# Side-chain chemistry at the interface between a minibinder and a carrier domain

The site on this carrier domain-containing protein sets nonpolar helical side chains beside acidic residues and a stretch of loop. A binder must cover the nonpolar surface while compensating any polar group that it shields from water.

The target sequence is: MDEVLEQVAKMITEVVGPDFLLGVEITRDTTFSDDLGLESIEFVALADKLNAHYGVDLVAFLADMDIDEIMAMSVGRLVDHITARV

The starting minibinder, of 94 residues, is: SLRDRLKIKFEFKYGDGPPLIMPIGGEVEKADGIYIFDMYSFSDLALLLSIIKKIVEESKKEPKEYEIILNVRSKEDAEAFMKFIKSKIEALLQ

In silico complex, binder last:
């Protein structure tokens, strides 16, 4: 089990609430838009949690992505960004 | 400097309360463009970030002034978005 993936999945669950994810497994291929239906404010909350825990700046990460990349972004892509910086 | 070339008036509207105003780069006198976003889905955030990137690139060529209006659900959300966007913009203006 990837430790960063597990921690990110835990934080996502905290942000959206465990009842939202009943019967849903968060994997590297899970997307924030199509699979999780993540709200904009929920991503802001997730970004704050990740910054507090890992010290990573997700704003800088997203700044280099075009809209198609952001819309297709998977949990795994976020995990890889964090892993490269911790 | 890009800081001298780009002015943005961010306005965060929530319900019937007074909007929060965040000026970037100085007072906007006459906007070259006005963008309005409903900040609910992840795609709304993606679109906002894409437009900010475009605005920054356009302002490198000539001075630009913009008004960006964000419709959000609550004052608490407006404050969270303001902090998030301020951090992003200040990083881009370096």

All structures and outcomes described here are computed predictions, and none has been verified by measurement.

The binder meets the target through two helices and nearby loops. Each mutant is compared with the parent sequence, meaning the best design so far, and a substitution is carried forward only if it improves on that parent.

## The first helix and neighbouring loops

The binder's first helix is altered by L47K, and its predicted grip on the target stays as it was. Lysine lies against target I67 as leucine does, so its methylene groups may supply enough nonpolar surface.

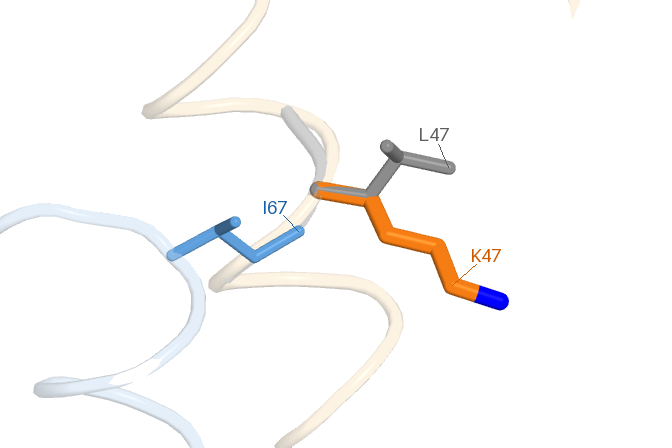
Binder substitution L47K beside target I67, with the old side chain in gray, the new one in orange and the target residue in blue. Here and below, any dashes link polar atoms that lie close in one sampled model; the text counts only contacts that most of the models share.

L45Y, in the same helix, probably leaves the binder holding the target less tightly. Leucine rests on target S40 and F43, whereas tyrosine keeps F43 but exchanges S40 for L62. The larger, hydroxyl-bearing ring may fit this space poorly.

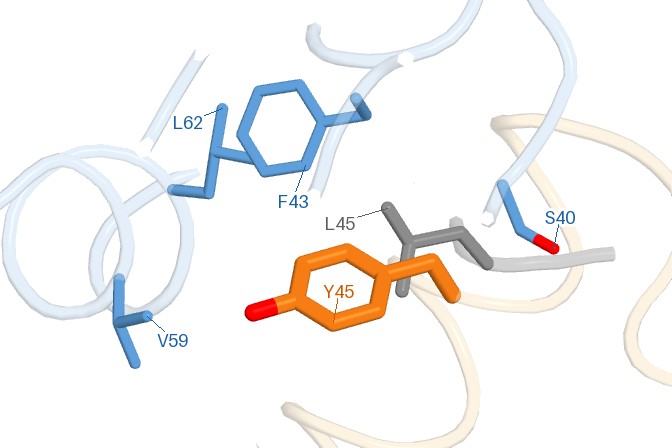
L45Y with target S40, F43, V59 and L62.

The F42N mutant shows greatly reduced predicted binding. In the parent, this first-helix phenylalanine nestles among target F32, S33, L38, F43 and I70, and its backbone hydrogen-bonds to that of L38. With asparagine, the binder cannot be placed reliably, presumably because a small polar amide cannot fill this largely hydrophobic pocket.

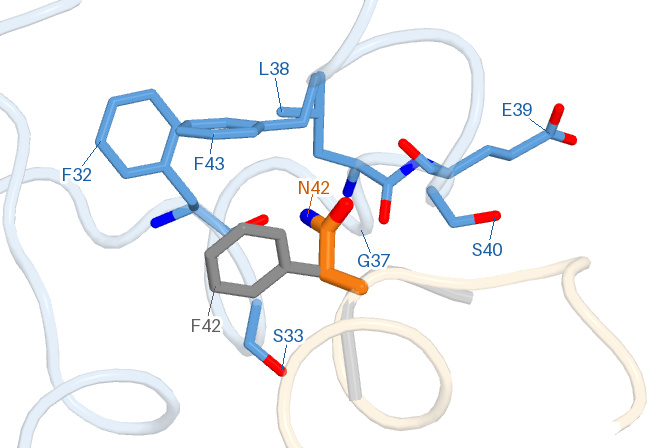
The F42N mutant laid onto the parent's pose, with target F32, S33, G37, L38, E39, S40 and F43.

With M39Y, in the loop before the first helix, the modelled interface is likely worse than the parent's. Methionine makes a backbone hydrogen bond to target S40, while the mutant has no dependable bound arrangement. A rigid ring may be harder to accommodate than a flexible chain.

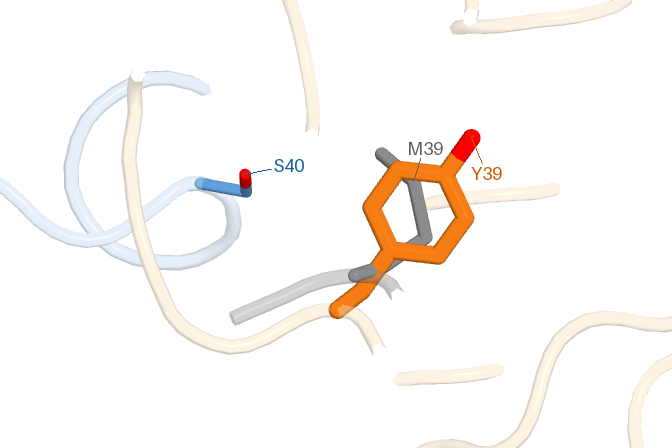
M39Y with target S40.

The loop mutant R73V looks, in prediction, like neither a better nor a worse binder than the parent sequence. Arginine forms a salt bridge with target E39, and valine makes no lasting contact. The ion pair may barely repay the cost of drawing its charges out of water.

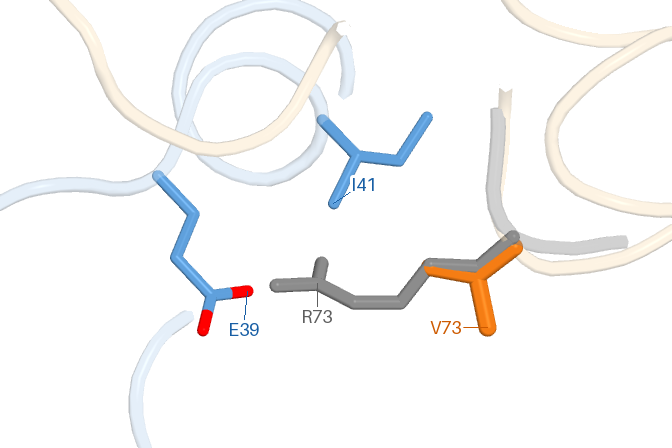
R73V with target E39 and I41.

Altering the first helix by F42H loosens the binder's predicted grip severely. The phenylalanine's contacts around target F32, F43 and I70 give way to an uncertain placement of the binder. Histidine is aromatic but smaller and more polar, which suggests, together with asparagine, that the pocket needs hydrophobic bulk.

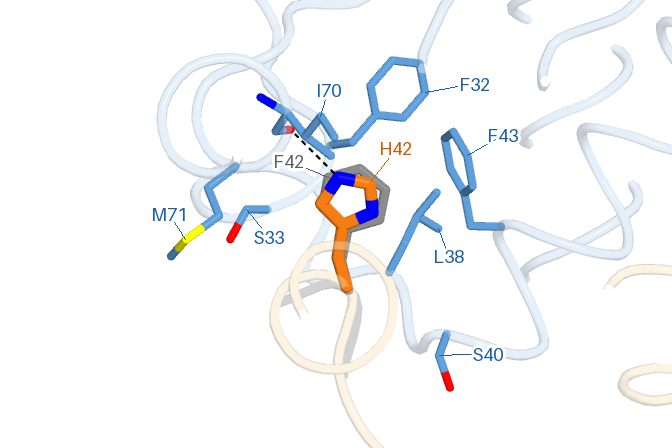
F42H with target F32, S33, L38, S40, F43, I70 and M71.

The loop substitution M39L is expected to leave binding about as tight as before. Leucine keeps the backbone hydrogen bond to target S40 and also leans against that residue, while binder L47 loses contact with target I67. An aliphatic chain seems acceptable where tyrosine is not.

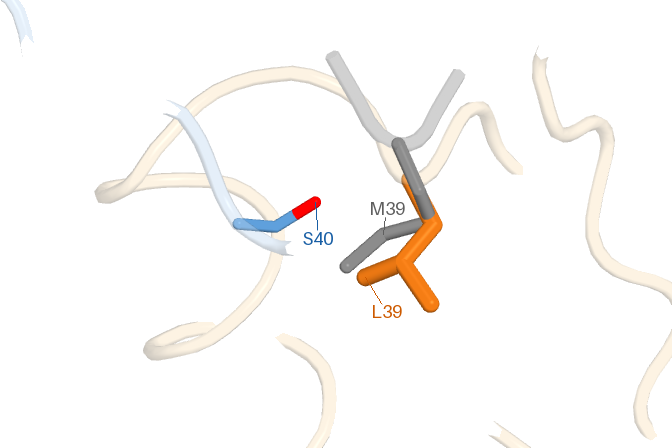
M39L with target S40.

The first-helix mutant S43L shows essentially unchanged binding in the model. Serine and leucine both touch target M71, and binder F84 gains contacts with target F43 and A47. The added nonpolar contact brings no evident benefit.

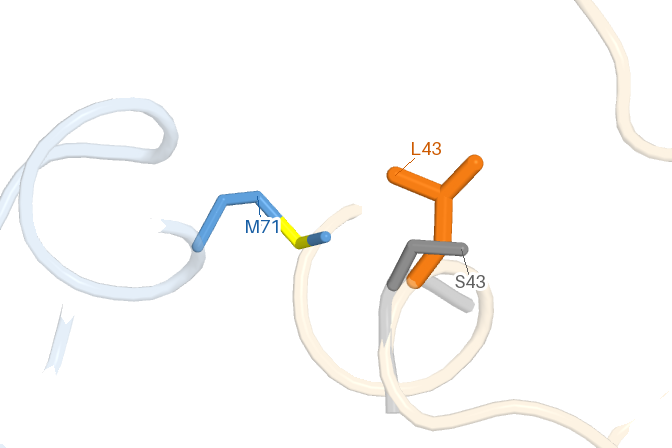
S43L with target M71.

## Around target A63 and S40

With L92F, in the second helix, the predicted interface is likely on a par with the parent's. Leucine has no steady partner here, whereas phenylalanine reaches target A63. Meeting a lone methyl group may bury too little surface to matter.

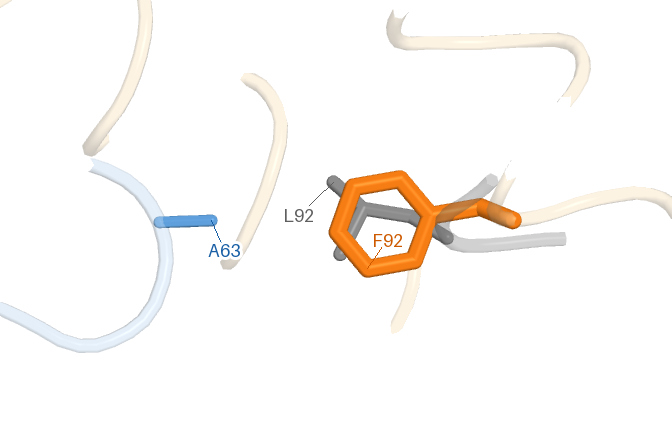
L92F with target A63.

As modelled, the loop mutant Y40H looks no stronger or weaker a binder than the parent sequence. Histidine preserves both of tyrosine's backbone hydrogen bonds with target S40, although binder M39 loses its own. Bonding through the main chain may explain why the side chain can change.

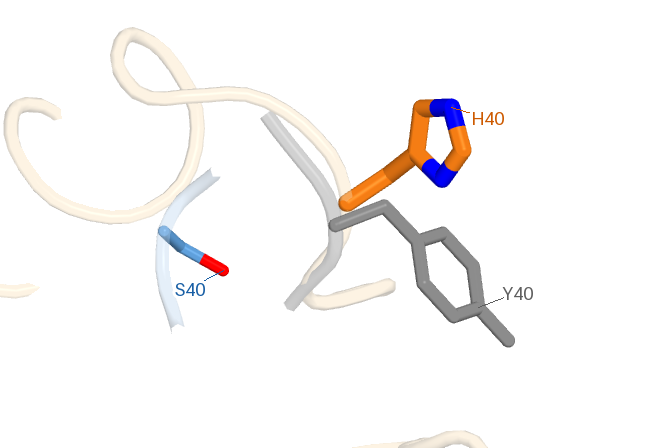
Y40H with target S40.

The first helix is altered by K53N, and the binder's predicted grip tightens. Lysine only grazes target A63, D64 and M65, and asparagine only brushes A63. Binder F84 gains contact with target A47, but it does so in S43L without benefit, so the contacts do not explain the improvement. K53N becomes part of the parent sequence.

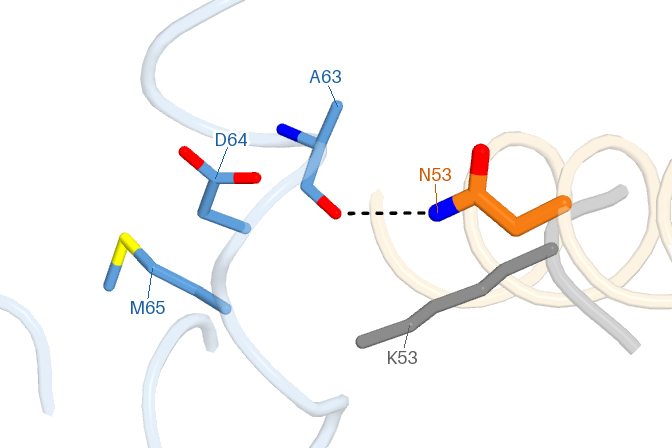
K53N with target A63, D64 and M65.

## The second helix and the loop facing target S40

F84Y, in the second helix, probably weakens predicted binding. Phenylalanine lies across target V44, A47 and V59, while tyrosine retains only the two valines. The sole chemical difference is a hydroxyl, which may be costly to bury against this nonpolar surface.

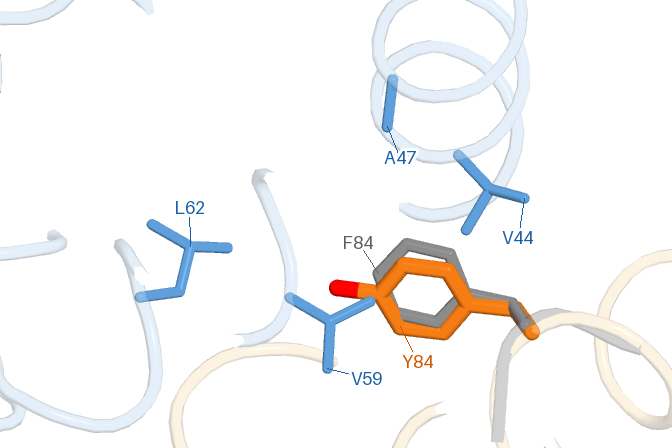
F84Y with target V44, A47, V59 and L62.

The F84E mutant shows reduced binding in the model. Of phenylalanine's partners, glutamate keeps only target V44, and it brings a negative charge close to target D48. Elsewhere, binder F42 gains target L62, and binder Y40 loses one hydrogen bond to target S40. Repulsion may contribute, but both substitutions at this position point to a preference for a nonpolar side chain.

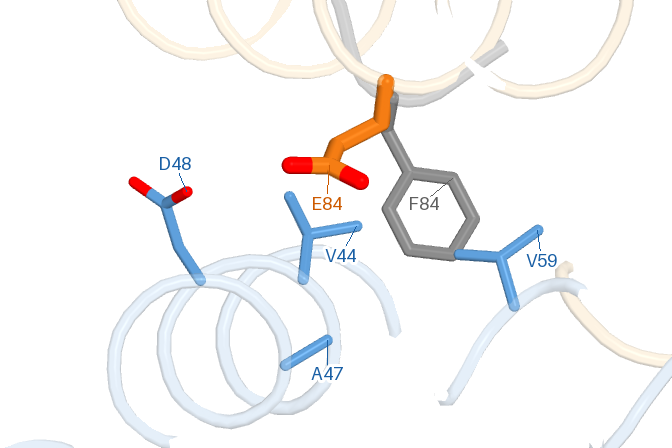
F84E with target V44, A47, D48 and V59.

With the loop substitution M39H, the computed interface is likely poorer than the parent's. Methionine's backbone hydrogen bond to target S40 disappears, histidine finds no stable partner, and binder F84 loses target A47. Since Y40H sheds the same hydrogen bond harmlessly, shape is the more plausible cause: both rings tried here fare worse, while leucine is tolerated.

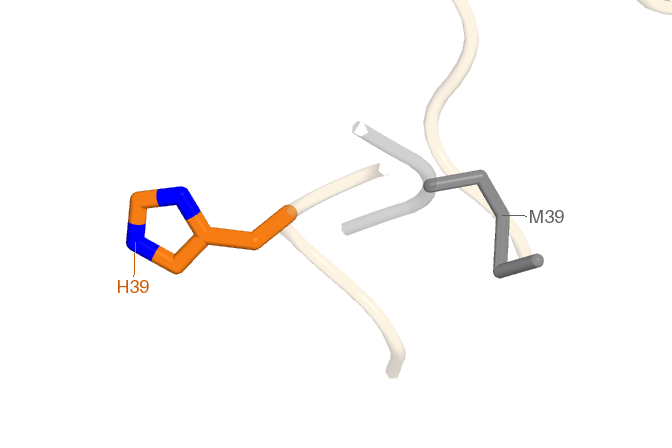
M39H, with the parent binder laid onto the mutant's pose and no target residue near enough to draw.

The second-helix mutant K88F looks, in prediction, like a far better binder than the parent sequence. Lysine touches only target V59, whereas phenylalanine spreads over V59, L62 and A63. New contacts also join binder S50 to target I67, binder F84 to target L62, and binder S87 to target V59, although F84 leaves target A47. Replacing a charged chain with a nonpolar ring plausibly buries this patch more fully and seats both helices more closely. K88F is carried forward alongside K53N.

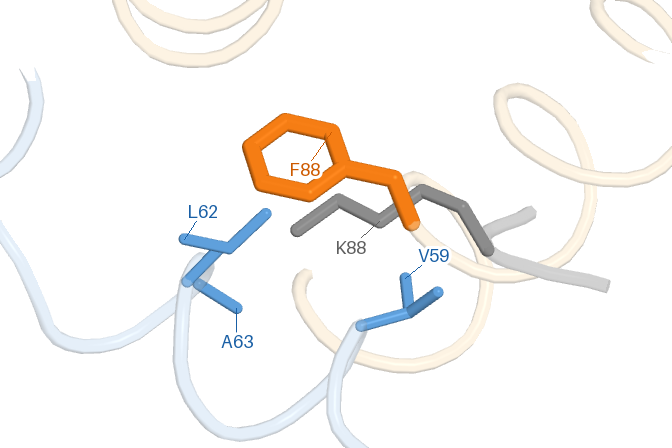
K88F with target V59, L62 and A63.

## The first helix near target I67

Altering the first helix by I51K keeps the predicted grip much as it was. Neither side chain engages the target steadily, which may be why the charge is tolerated. Binder L47 gains contact with target M71, while a salt bridge that the parent now makes between binder K83 and target D48 is lost.

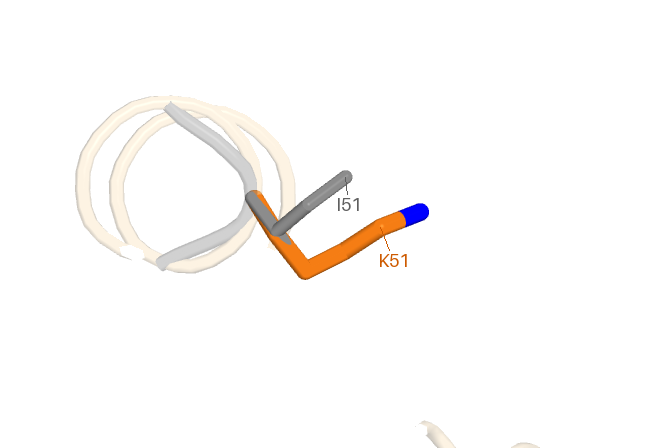
I51K, with no target residue near enough to draw.

L47K, made in the current parent, is expected to leave the binder holding the target about as tightly. Leucine sits against target I67, and this time lysine only skims it. That contact appears to contribute little.

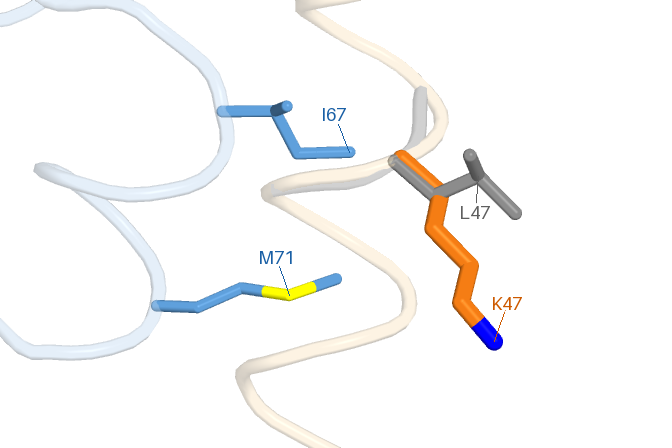
L47K with target I67 and M71.

## Opposite target E39 and I41

The loop mutant R73E shows about the same predicted binding as the parent. The salt bridge to target E39 is lost, and glutamate makes no persistent contact. As neither removing nor reversing the charge has a clear effect, the pair seems dispensable.

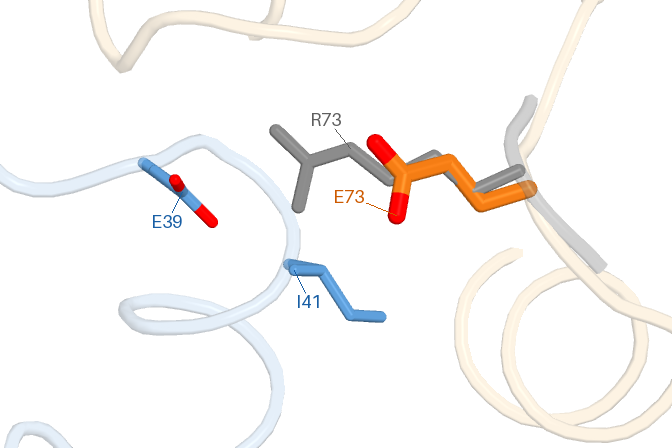
R73E with target E39 and I41.

With D77E, in the second helix, the modelled interface is likely equal to the parent's. Both acids rest against target I41, so the extra methylene apparently changes little.

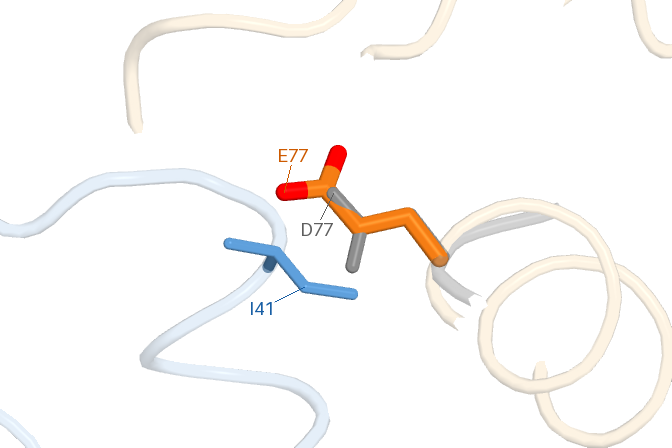
D77E with target I41.

## The interface as a whole

The best design carries K53N and K88F. It is predicted to bind far better than the starting minibinder, and its interface is modelled with confidence.

Its sequence is: SLRDRLKIKFEFKYGDGPPLIMPIGGEVEKADGIYIFDMYSFSDLALLLSIINKIVEESKKEPKEYEIILNVRSKEDAEAFMKFIKSFIEALLQ

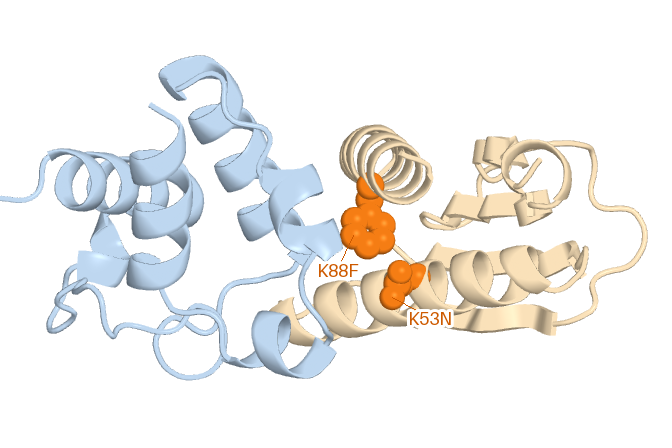
The final complex, with the target in pale blue, the binder in pale orange and the side chains that differ from the start as orange spheres.

The predictions favor phenylalanine at three binder positions. F42 occupies the pocket formed by target F32, S33, F43, I70 and M73; F84 covers target F43, V44, V59 and L62; and F88 extends that cover over target V59, L62 and A63. They also favor leucine over tyrosine at binder position 45, methionine or leucine at 39, and, for unclear reasons, asparagine over lysine at 53. Backbone hydrogen bonds to target L38 and S40 accompany this packing, with either tyrosine or histidine serving at binder position 40.

Binder positions 43, 47, 51, 73, 77 and 92 accept the substitutions tried without clear gain or loss, and the salt bridge to target E39 appears optional. The changes to avoid, by these predictions, are rings at binder positions 39 and 45, a hydroxyl or negative charge at 84 and, above all, a smaller, polar side chain at 42.